# Fitting a helical minibinder to RsfS

How can a helix cover a surface where greasy and aromatic side chains lie among charged and polar ones? Burying the first kind is favorable, while burying the second costs hydrogen bonds to water that the binder must replace. The target here is the ribosomal silencing factor RsfS from Planctomycetaceae, and the binder has 71 residues.

Target sequence: MTNATQTRVSKTDGQVTAIRSEAVVQRALENACRIANVCDEYRGLDTVVLDLTQVTPLFDYFVVTTGKSRRQLHAIADHSDDAMRDVGSQRRSTSGYETEWVCQDYGDVVLHVFSPDARNLYDLENLWADAPRVDWQAAVNNA

Starting binder: SVAKRILKKLEKLAEDIEENPRDSKAEEKLNFLRTMLRGTEPMVSDEEDKEIYDSLSERIDRIKERLEALQ

Folding the sequences together gives this model.
């Protein structure tokens, strides 16, 4: 049921809880900010980073952005992949590349590139409203 | 619960697909539904939420079969 390539939950008194090291979570955060910076470089709109590390053990970070055209959706996805490859992070999957929702999964980070209409329809931020936002711009500026 | 709130929102998407299976975005919506449901599974802890999760999982399977049949 769960993805066998990710940290799996552990059972505690009928609850299932995943445990990740601080180093793994910190690298995931750095990668999320790296992708967010790429989104901004390719003029993605309303780029946000959601911190899911305390919400579900299945995901660490989502990067969410908006592209106004299929060409821009592709540019953001492709250049994000280039940046991740440069730091040794391999893409596990891409779904929806020819749709209005491109979902690019690296395990620790999942990139979501939406058209404006798809961003509004799926309302991903509200679905995961309990996830704090990361001030990714401050992290990039201080690096 | 947080899981229940998420599951209820996903149920609305499932209903939309069930009511509009010939929508050009039906497959995209189904993929979103499946992906997000997978993310909520470890958050489901009480029996009521588990029943909602299981029901939604079965609906997803039926939706998938229906969309494939329309292809």
């Amino acid at each position: 049921m769960t993805n066998a390539t990710q940290t799996r939950v552990s059972k505690t008194d009928g609850q299932v809880t995943a445990i990740r090291s601080e180093a793994v979570v910190q690298r995931a955060l750095e990668n999320a900010c790296r992708i967010a910076n790429v989104c901004d470089e390719y003029r993605g709109l309303d780029t946000v980073v959601l911190d899911l590390t305390q919400v579900t053990p299945l995901f660490d970070y989502f990067v969410v952005t908006t592209g106004k055209s299929r060409r821009q959706l592709h540019a953001i996805a492709d250049h994000s992949d280039d940046a991740m490859r440069d730091v040794g992070s391999q893409r596990r999957s891409t779904s929806g590349y020819e749709t209005e929702w491109v979902c690019q999964d690296y395990g620790d980070v999942v990139l979501h590139v939406f058209s404006p209409d798809a961003r509004n329809l799926y309302d991903l931020e509200n679905l995961w409203a309990d996830a704090p936002r990361v001030d990714w711009q401050a992290a990039v500026n201080n690096a | 619960s947080v899981a229940k709130r998420i599951l209820k929102k996903l149920e609305k998407l499932a209903e939309d697909i069930e009511e509009n299976p010939r929508d050009s975005k039906a497959e995209e919506k189904l993929n979103f539904l499946r992906t997000m449901l997978r993310g909520t599974e470890p958050m489901v802890s009480d029996e009521e939420d588990k029943e909602i999760y299981d029901s939604l999982s079965e609906r997803i399977d039926r939706i998938k079969e229906r969309l494939e049949a329309l292809q």

All structures and binding effects below are computed, and none is measured. Each round mutates the running best, initially the starting binder, and is compared with it. Mutated residues are always the binder's, and the residues they touch are the target's.

## The binder's helices and the target's L127–W128 patch

Round 1 is R34→E + L37→V in helix 2, with K50→R in helix 3. None of the old residues touches the target steadily. Is the variant a predicted improvement?

Result: No, it is a large step backward, with no reliable placement on the target. The contacts do not explain this; the binder's own fold or charge balance may suffer.

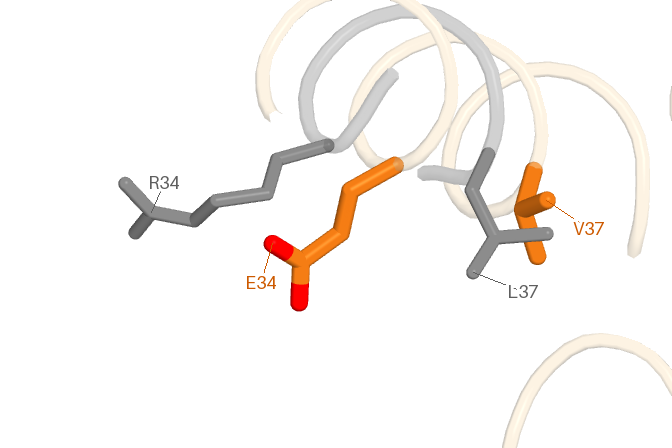
R34→E and L37→V, with old side chains gray and new ones orange; target residues, blue in these close-ups, are too distant to appear. Only one of the repeated predictions is pictured each time, with dashes for its possible hydrogen bonds; only those that persist from model to model count as bonds in the text.

Round 2 is I6→K + N31→L + T40→V. In helix 1, I6 packs against target L127 and W128. In helix 2, N31 hydrogen-bonds to target S95 and rests on W101, while T40 grazes W128. Does modelled binding survive intact?

Result: Yes, and it improves, making this the running best. K6 keeps the packing, hydrogen-bonds to the backbone of target L127 and forms a salt bridge with D130, which binder R5 gives up. L31 stays on W101, and V40 settles against W128. Lysine plausibly suits this edge because it has a greasy stem and a charged tip, though the three mutations share the credit.

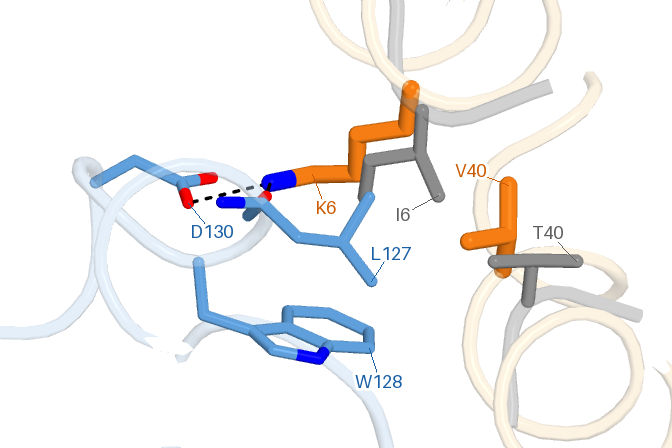
I6→K and T40→V beside target L127, W128 and D130.

Round 3 is K6→M + R38→L + V40→Y. K6 bridges to target D130, R38 lies against L58, and V40 against W128. In your opinion, does predicted affinity go up or down?

Result: Far down, with no dependable binding arrangement. Methionine cannot form the salt bridge, and tyrosine may be too bulky where valine fits.

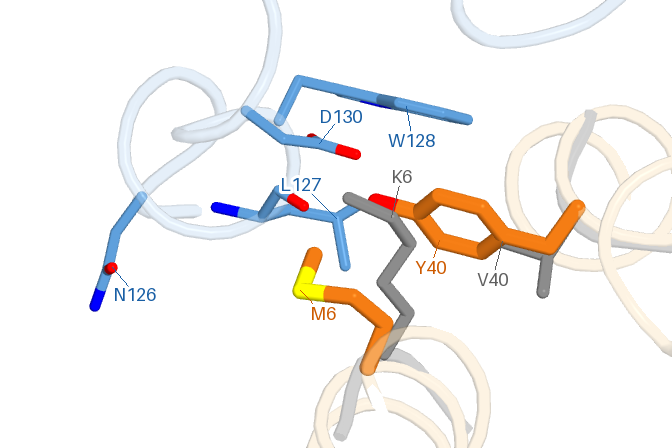
K6→M and V40→Y laid onto the running best's pose, near target L127, W128 and D130.

Round 4 is R5→K + L10→G + V40→I. R5 hydrogen-bonds to the backbone of target N126, L10 touches L127, and V40 touches W128. Is affinity expected to increase?

Result: No; a large decrease is expected, and the placement is uncertain. Glycine is a plausible cause, since it removes a packing side chain and tends to destabilize helices.

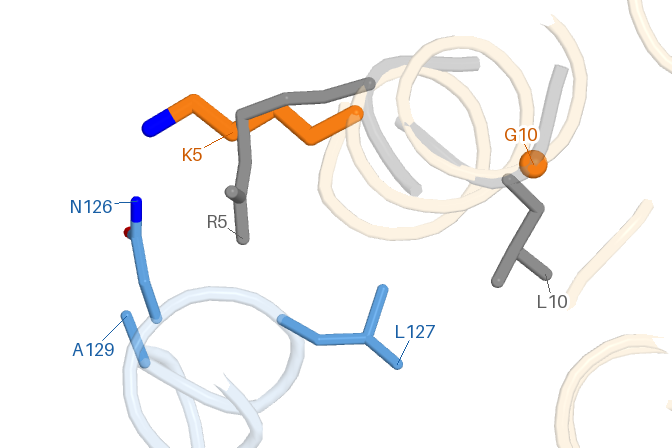
R5→K and L10→G laid onto the running best's pose, near target N126, L127 and A129.

## Helix 2 along the target's sheet

Round 5 is L31→Y + F32→A + R38→P. L31 touches target W101, F32 nestles among W101, Y122, L124 and L127, and R38 meets L58. Does the modelled variant hold on more tightly?

Result: Seemingly not; its grip loosens greatly. Y31 gains hydrogen bonds around target S95, G96 and W101, but A32 cannot reach L124 or L127, and P38 only brushes L58. Lost packing and a proline within the helix probably outweigh the new bonds.

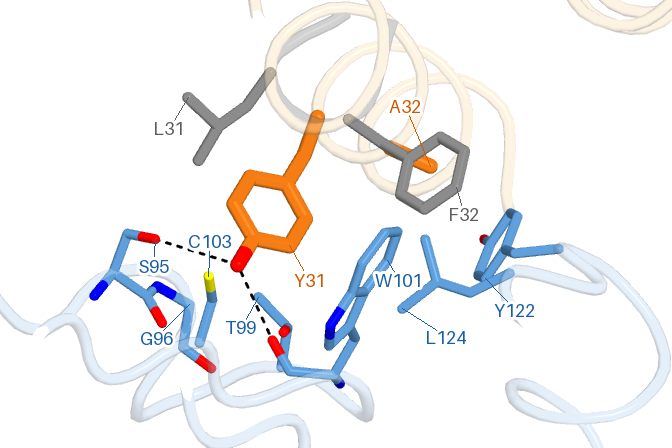
L31→Y and F32→A among target S95, G96, W101, Y122 and L124.

Round 6 is T35→I + G39→W + M43→L. T35 grazes target F59, the backbone of G39 hydrogen-bonds to T56, and M43 packs against V55 and W128. Is this predicted to improve on the running best?

Result: Yes, an improvement, and it becomes the running best. W39 reaches target L58, F59, F62, C103, V110, H112 and W128, while I35 meets W101 and L43 touches T56 and W128. Tryptophan appears to fill a largely hydrophobic pocket that glycine leaves empty, although its contribution is not isolated.

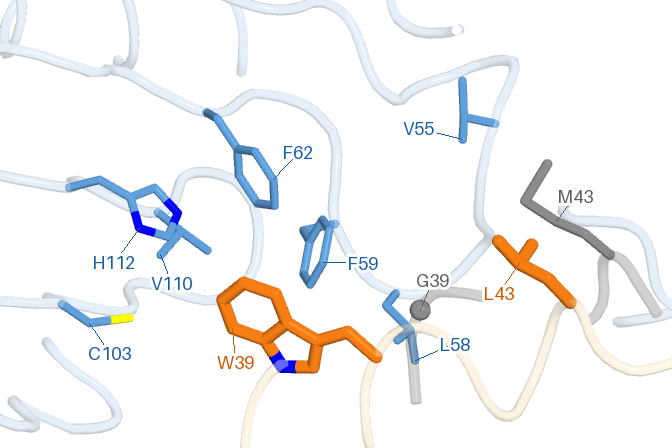
G39→W and M43→L with target V55, L58, F59, F62, C103, V110 and H112.

Round 7 is K6→A + L31→M + F32→N. K6 engages target L127, W128 and D130, L31 lies on S95 and W101, and F32 sits between W101, Y122, L124 and L127. Does computed binding come through intact?

Result: No, it weakens sharply. A6 keeps only target L127, M31 makes no steady contact, and N32 hydrogen-bonds to Y122 but loses both leucines. A small amide is probably a poor substitute for a ring in such greasy surroundings.

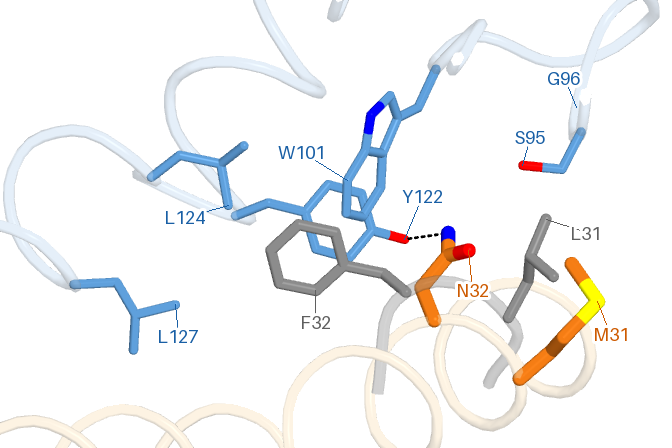
F32→N and L31→M near target S95, W101, Y122, L124 and L127.

Round 8 is V2→P + K6→R + L43→E. V2 grazes target D130, K6 pairs with it, and L43 rests on T56 and W128. Which way would you say predicted affinity moves?

Result: Neither direction, it seems, so the running best stays. R6 reproduces the lysine's interactions, suggesting that either long, positive side chain serves. P2 and E43 barely reach the target, so the leucine's packing looks dispensable.

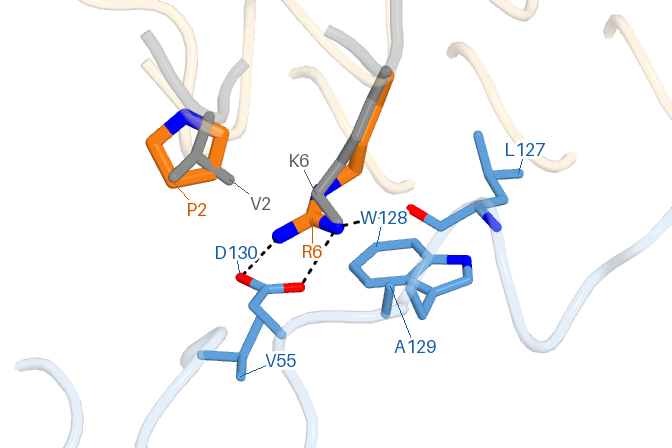
K6→R and V2→P near target L127, W128 and D130.

Round 9 is E28→G + F32→I + M36→L, all in helix 2. E28 hydrogen-bonds to target Y122 and the E100 backbone. F32 and M36 both touch W101, L124 and L127, and F32 also meets Y122. Is a gain in affinity expected?

Result: No; a steep decrease is expected. G28 loses the hydrogen bonds, I32 touches only target W101 and Y122, and L36 only L127. Thinner contact along the helix, together with glycine's flexibility, may account for it.

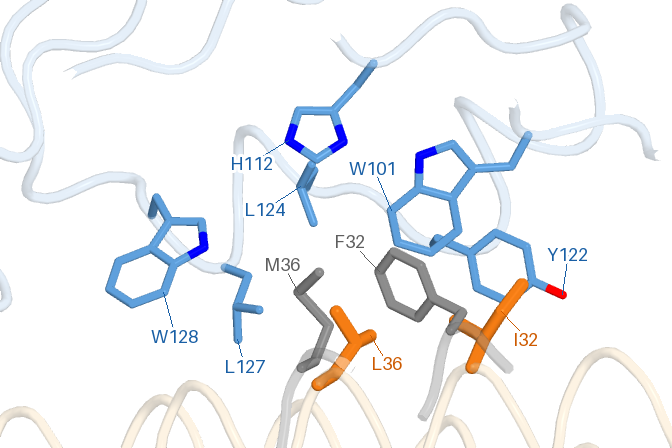
F32→I and M36→L facing target W101, Y122, L124 and L127.

Round 10 is K25→Y + M36→Y + W39→Y. K25, in a loop, forms a salt bridge with target E100. M36 covers W101, L124 and L127, and W39 fills the pocket by F62. Is the modelled hold tighter?

Result: Seemingly not; it is much looser. Y25 merely rests on target E100. Y36 spreads to F62 and W128 and hydrogen-bonds to H112, while Y39 retains only F59 and F62. The tyrosines may compete for space that tryptophan fills better alone.

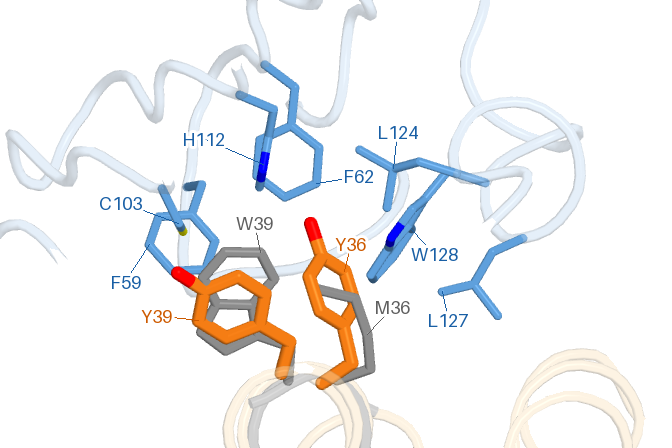
W39→Y and M36→Y with target F59, F62, H112 and W128.

## Around the target's W101, Y122 and L127

Round 11 is V2→H + K9→Q + F32→L. V2 skims target D130, K9 lies along N126 and L127, and F32 spans W101, Y122, L124 and L127. Is the variant a computed improvement?

Result: No, it falls far behind and has no trustworthy placement. Leucine may fit less well than a flat ring, but there are no reliable contacts to confirm that.

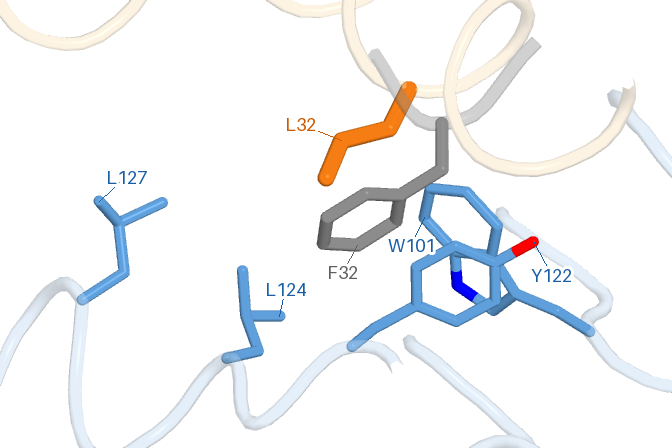
F32→L beside target W101, Y122, L124 and L127.

Round 12 is E28→Q + F32→Y + P42→A. E28 bonds to target Y122 and the E100 backbone, F32 reaches from W101 to L124 and L127, and P42 touches L58. Does predicted binding survive intact?

Result: No, it weakens, and the binder shifts. Y32 hydrogen-bonds to target T99 and the W101 backbone but leaves the leucines. Q28 keeps only T99, and A42 still touches L58. The added hydroxyl may draw the ring toward polar partners.

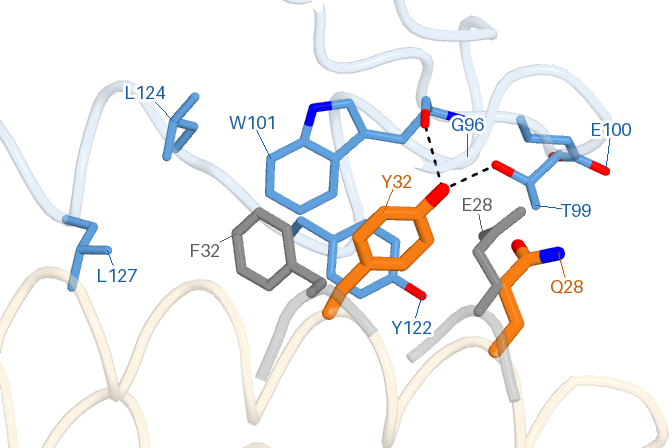
F32→Y and E28→Q near target T99, E100, W101 and Y122.

Round 13 is K29→R + M36→L + P42→A. K29 packs against target L121 and Y122, and its backbone hydrogen-bonds to Y122. M36 meets W101, L124 and L127, and P42 meets L58. Would you predict affinity to rise or fall?

Result: It is predicted to fall. R29 keeps only target L121, L36 only W101, and A42 stays on L58. Binder E28 also loses its bond to Y122, so a poorer hold on that tyrosine may contribute.

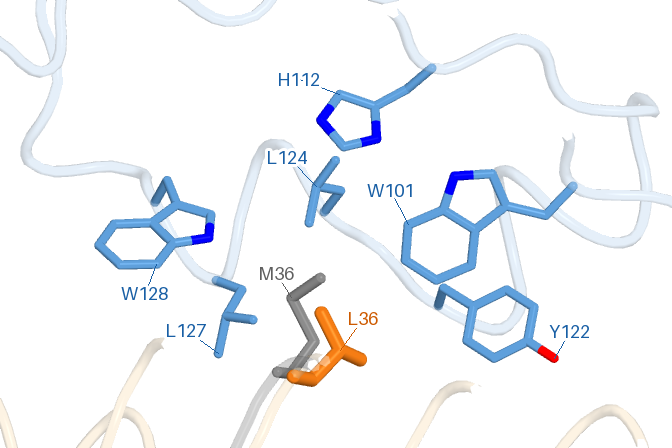
M36→L with target W101, L124, L127 and W128.

Round 14 is K9→R + L10→I + L43→A. K9 and L10 both pack against target L127, with K9 also on N126, while L43 touches T56 and W128. Is affinity expected to rise?

Result: No; a decrease is expected, with a shift in the binder's position. R9 gains a salt bridge to target D123, but I10 and A43 lose steady contact. As round 8 tolerates losing L43, the helix 1 mutations are likelier causes.

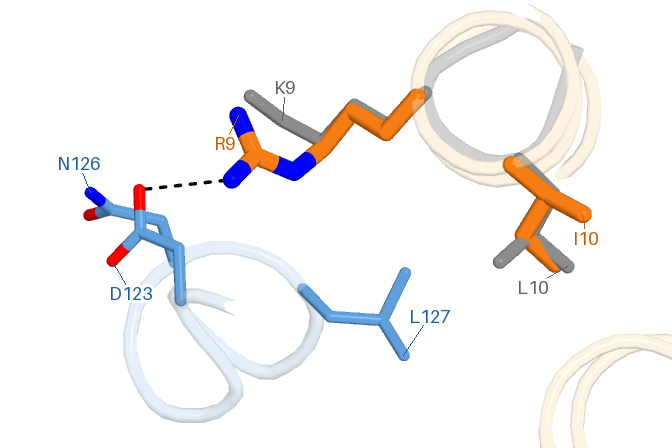
K9→R and L10→I near target D123, N126 and L127.

Round 15 is R5→H + K29→W + F32→W. R5 bonds to the backbone of target N126, K29 lies on L121 and Y122, and F32 sits among W101, Y122, L124 and L127. Does the modelled variant grip more tightly?

Result: Seemingly not; its grip loosens. H5 loses contact, and W29 keeps the packing without the backbone bond. W32 trades the target's leucines for S95 and C103, suggesting that the larger ring cannot sit where phenylalanine does.

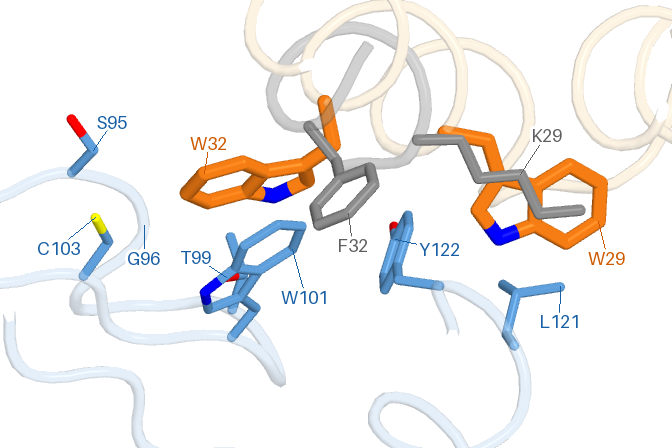
F32→W and K29→W with target S95, W101, C103, L121 and Y122.

## The flanks of helix 2

Round 16 is M36→N + R38→E + L43→E. M36 touches target W101, L124 and L127, R38 now only grazes L58, and L43 rests on T56 and W128. Is this a predicted improvement?

Result: No, it is on par, and the running best stays. N36 keeps target L127 and hydrogen-bonds to W128, perhaps offsetting lost packing. E38 remains marginal, and E43 sits near the like-charged D130 without an evident net cost.

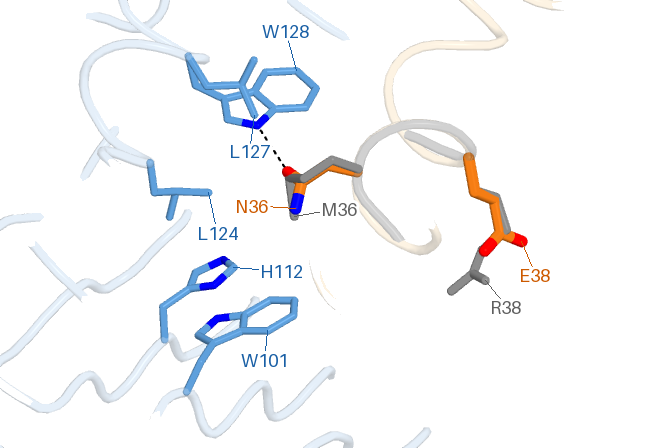
M36→N and R38→E, with target W101, L124, L127 and W128.

Round 17 is L10→S + E28→Q + K29→R. L10 packs against target L127, E28 bonds to Y122 and the E100 backbone, and K29 lies on L121 and Y122. Does modelled binding hold up?

Result: No, it weakens greatly. S10 loses contact, Q28 keeps only target T99, and R29 scarcely touches its partners. Binder F32 also leaves L127, so a small polar residue at position 10 may undermine neighboring packing.

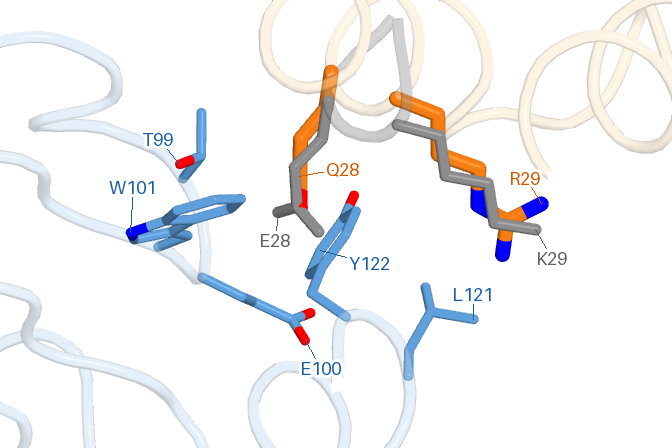
E28→Q and K29→R near target T99, E100, L121 and Y122.

Round 18 is V2→F + K25→E + E28→Q. V2 brushes target D130, K25 pairs with E100, and E28 bonds to Y122 and the E100 backbone. What is your guess for predicted affinity, up or down?

Result: Neither, it seems, and the running best stays. F2 rests on target D130, E25 loses the salt bridge, and Q28 keeps all of the glutamate's contacts. Position 28 apparently needs no charge, which points toward the accompanying mutations in rounds 12 and 17.

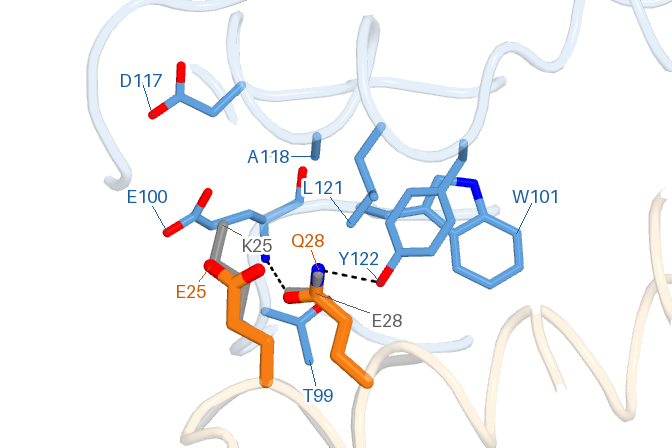
E28→Q and K25→E near target T99, E100, L121 and Y122.

Round 19 is E28→W + F32→W + R38→K. E28 bonds to target Y122 and the E100 backbone, F32 spans W101, Y122, L124 and L127, and R38 skims L58. Is an increase in affinity expected?

Result: No; a decrease is expected. W28 touches only target T99, W32 again leaves the leucines for S95 and C103, and K38 remains marginal. Extra bulk probably cannot replace the lost hydrogen bonds and fit.

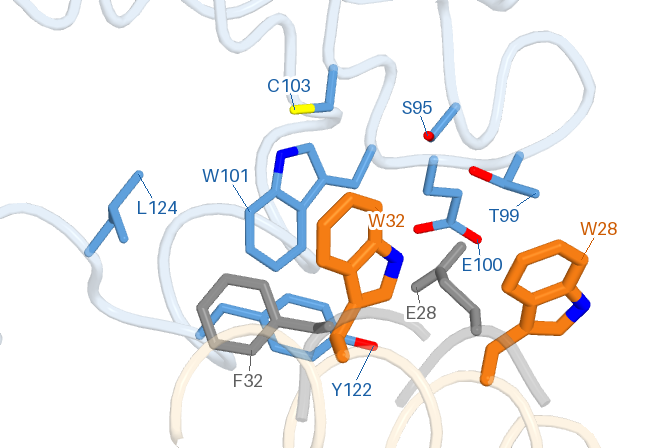
F32→W and E28→W with target S95, T99, W101, C103 and Y122.

## What the RsfS surface asks of a binder

The overall best comes from round 6 and carries I6→K + N31→L + T35→I + G39→W + T40→V + M43→L. It is predicted to bind far better than the start, with a confidently modelled interface.

Final binder: SVAKRKLKKLEKLAEDIEENPRDSKAEEKLLFLRIMLRWVEPLVSDEEDKEIYDSLSERIDRIKERLEALQ

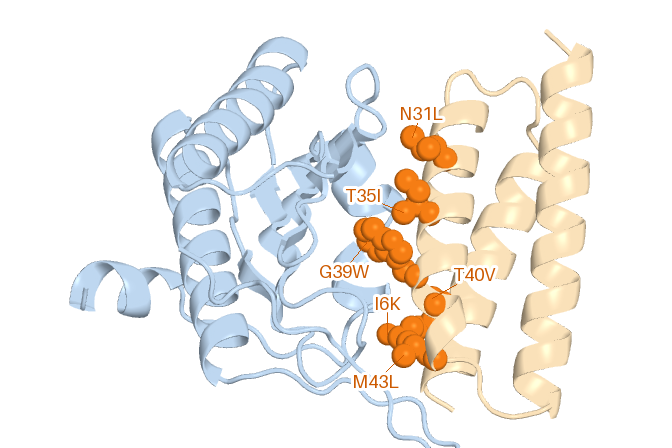
The final complex, with the target pale blue, the binder pale orange and side chains that differ from the start as orange spheres.

The predictions favor a hydrophobic face on helix 2 built around two rings. Binder W39 fills the pocket lined by target F59, F62, C103, V110, H112 and W128, and binder F32 joins target W101 and Y122 to L124 and L127. Every variant replacing either ring fares worse, though always with other mutations present. Binder L31, I35, L10 and V40 add nonpolar packing on target W101, L127 and W128.

At the edges, the predictions favor lysine or arginine at binder position 6, facing target D130, and glutamate or glutamine at 28, bonding to target Y122 and the E100 backbone. They also favor keeping K29 against that tyrosine. Binder positions 2, 25, 38 and 43 look more forgiving, and 36 accepts methionine or asparagine in the combinations tried.

The models argue against glycine or proline in the middle of these helices, against shrinking binder L10, and against pursuing a new hydrogen bond or a bigger side chain at the expense of packing on target L124 and L127.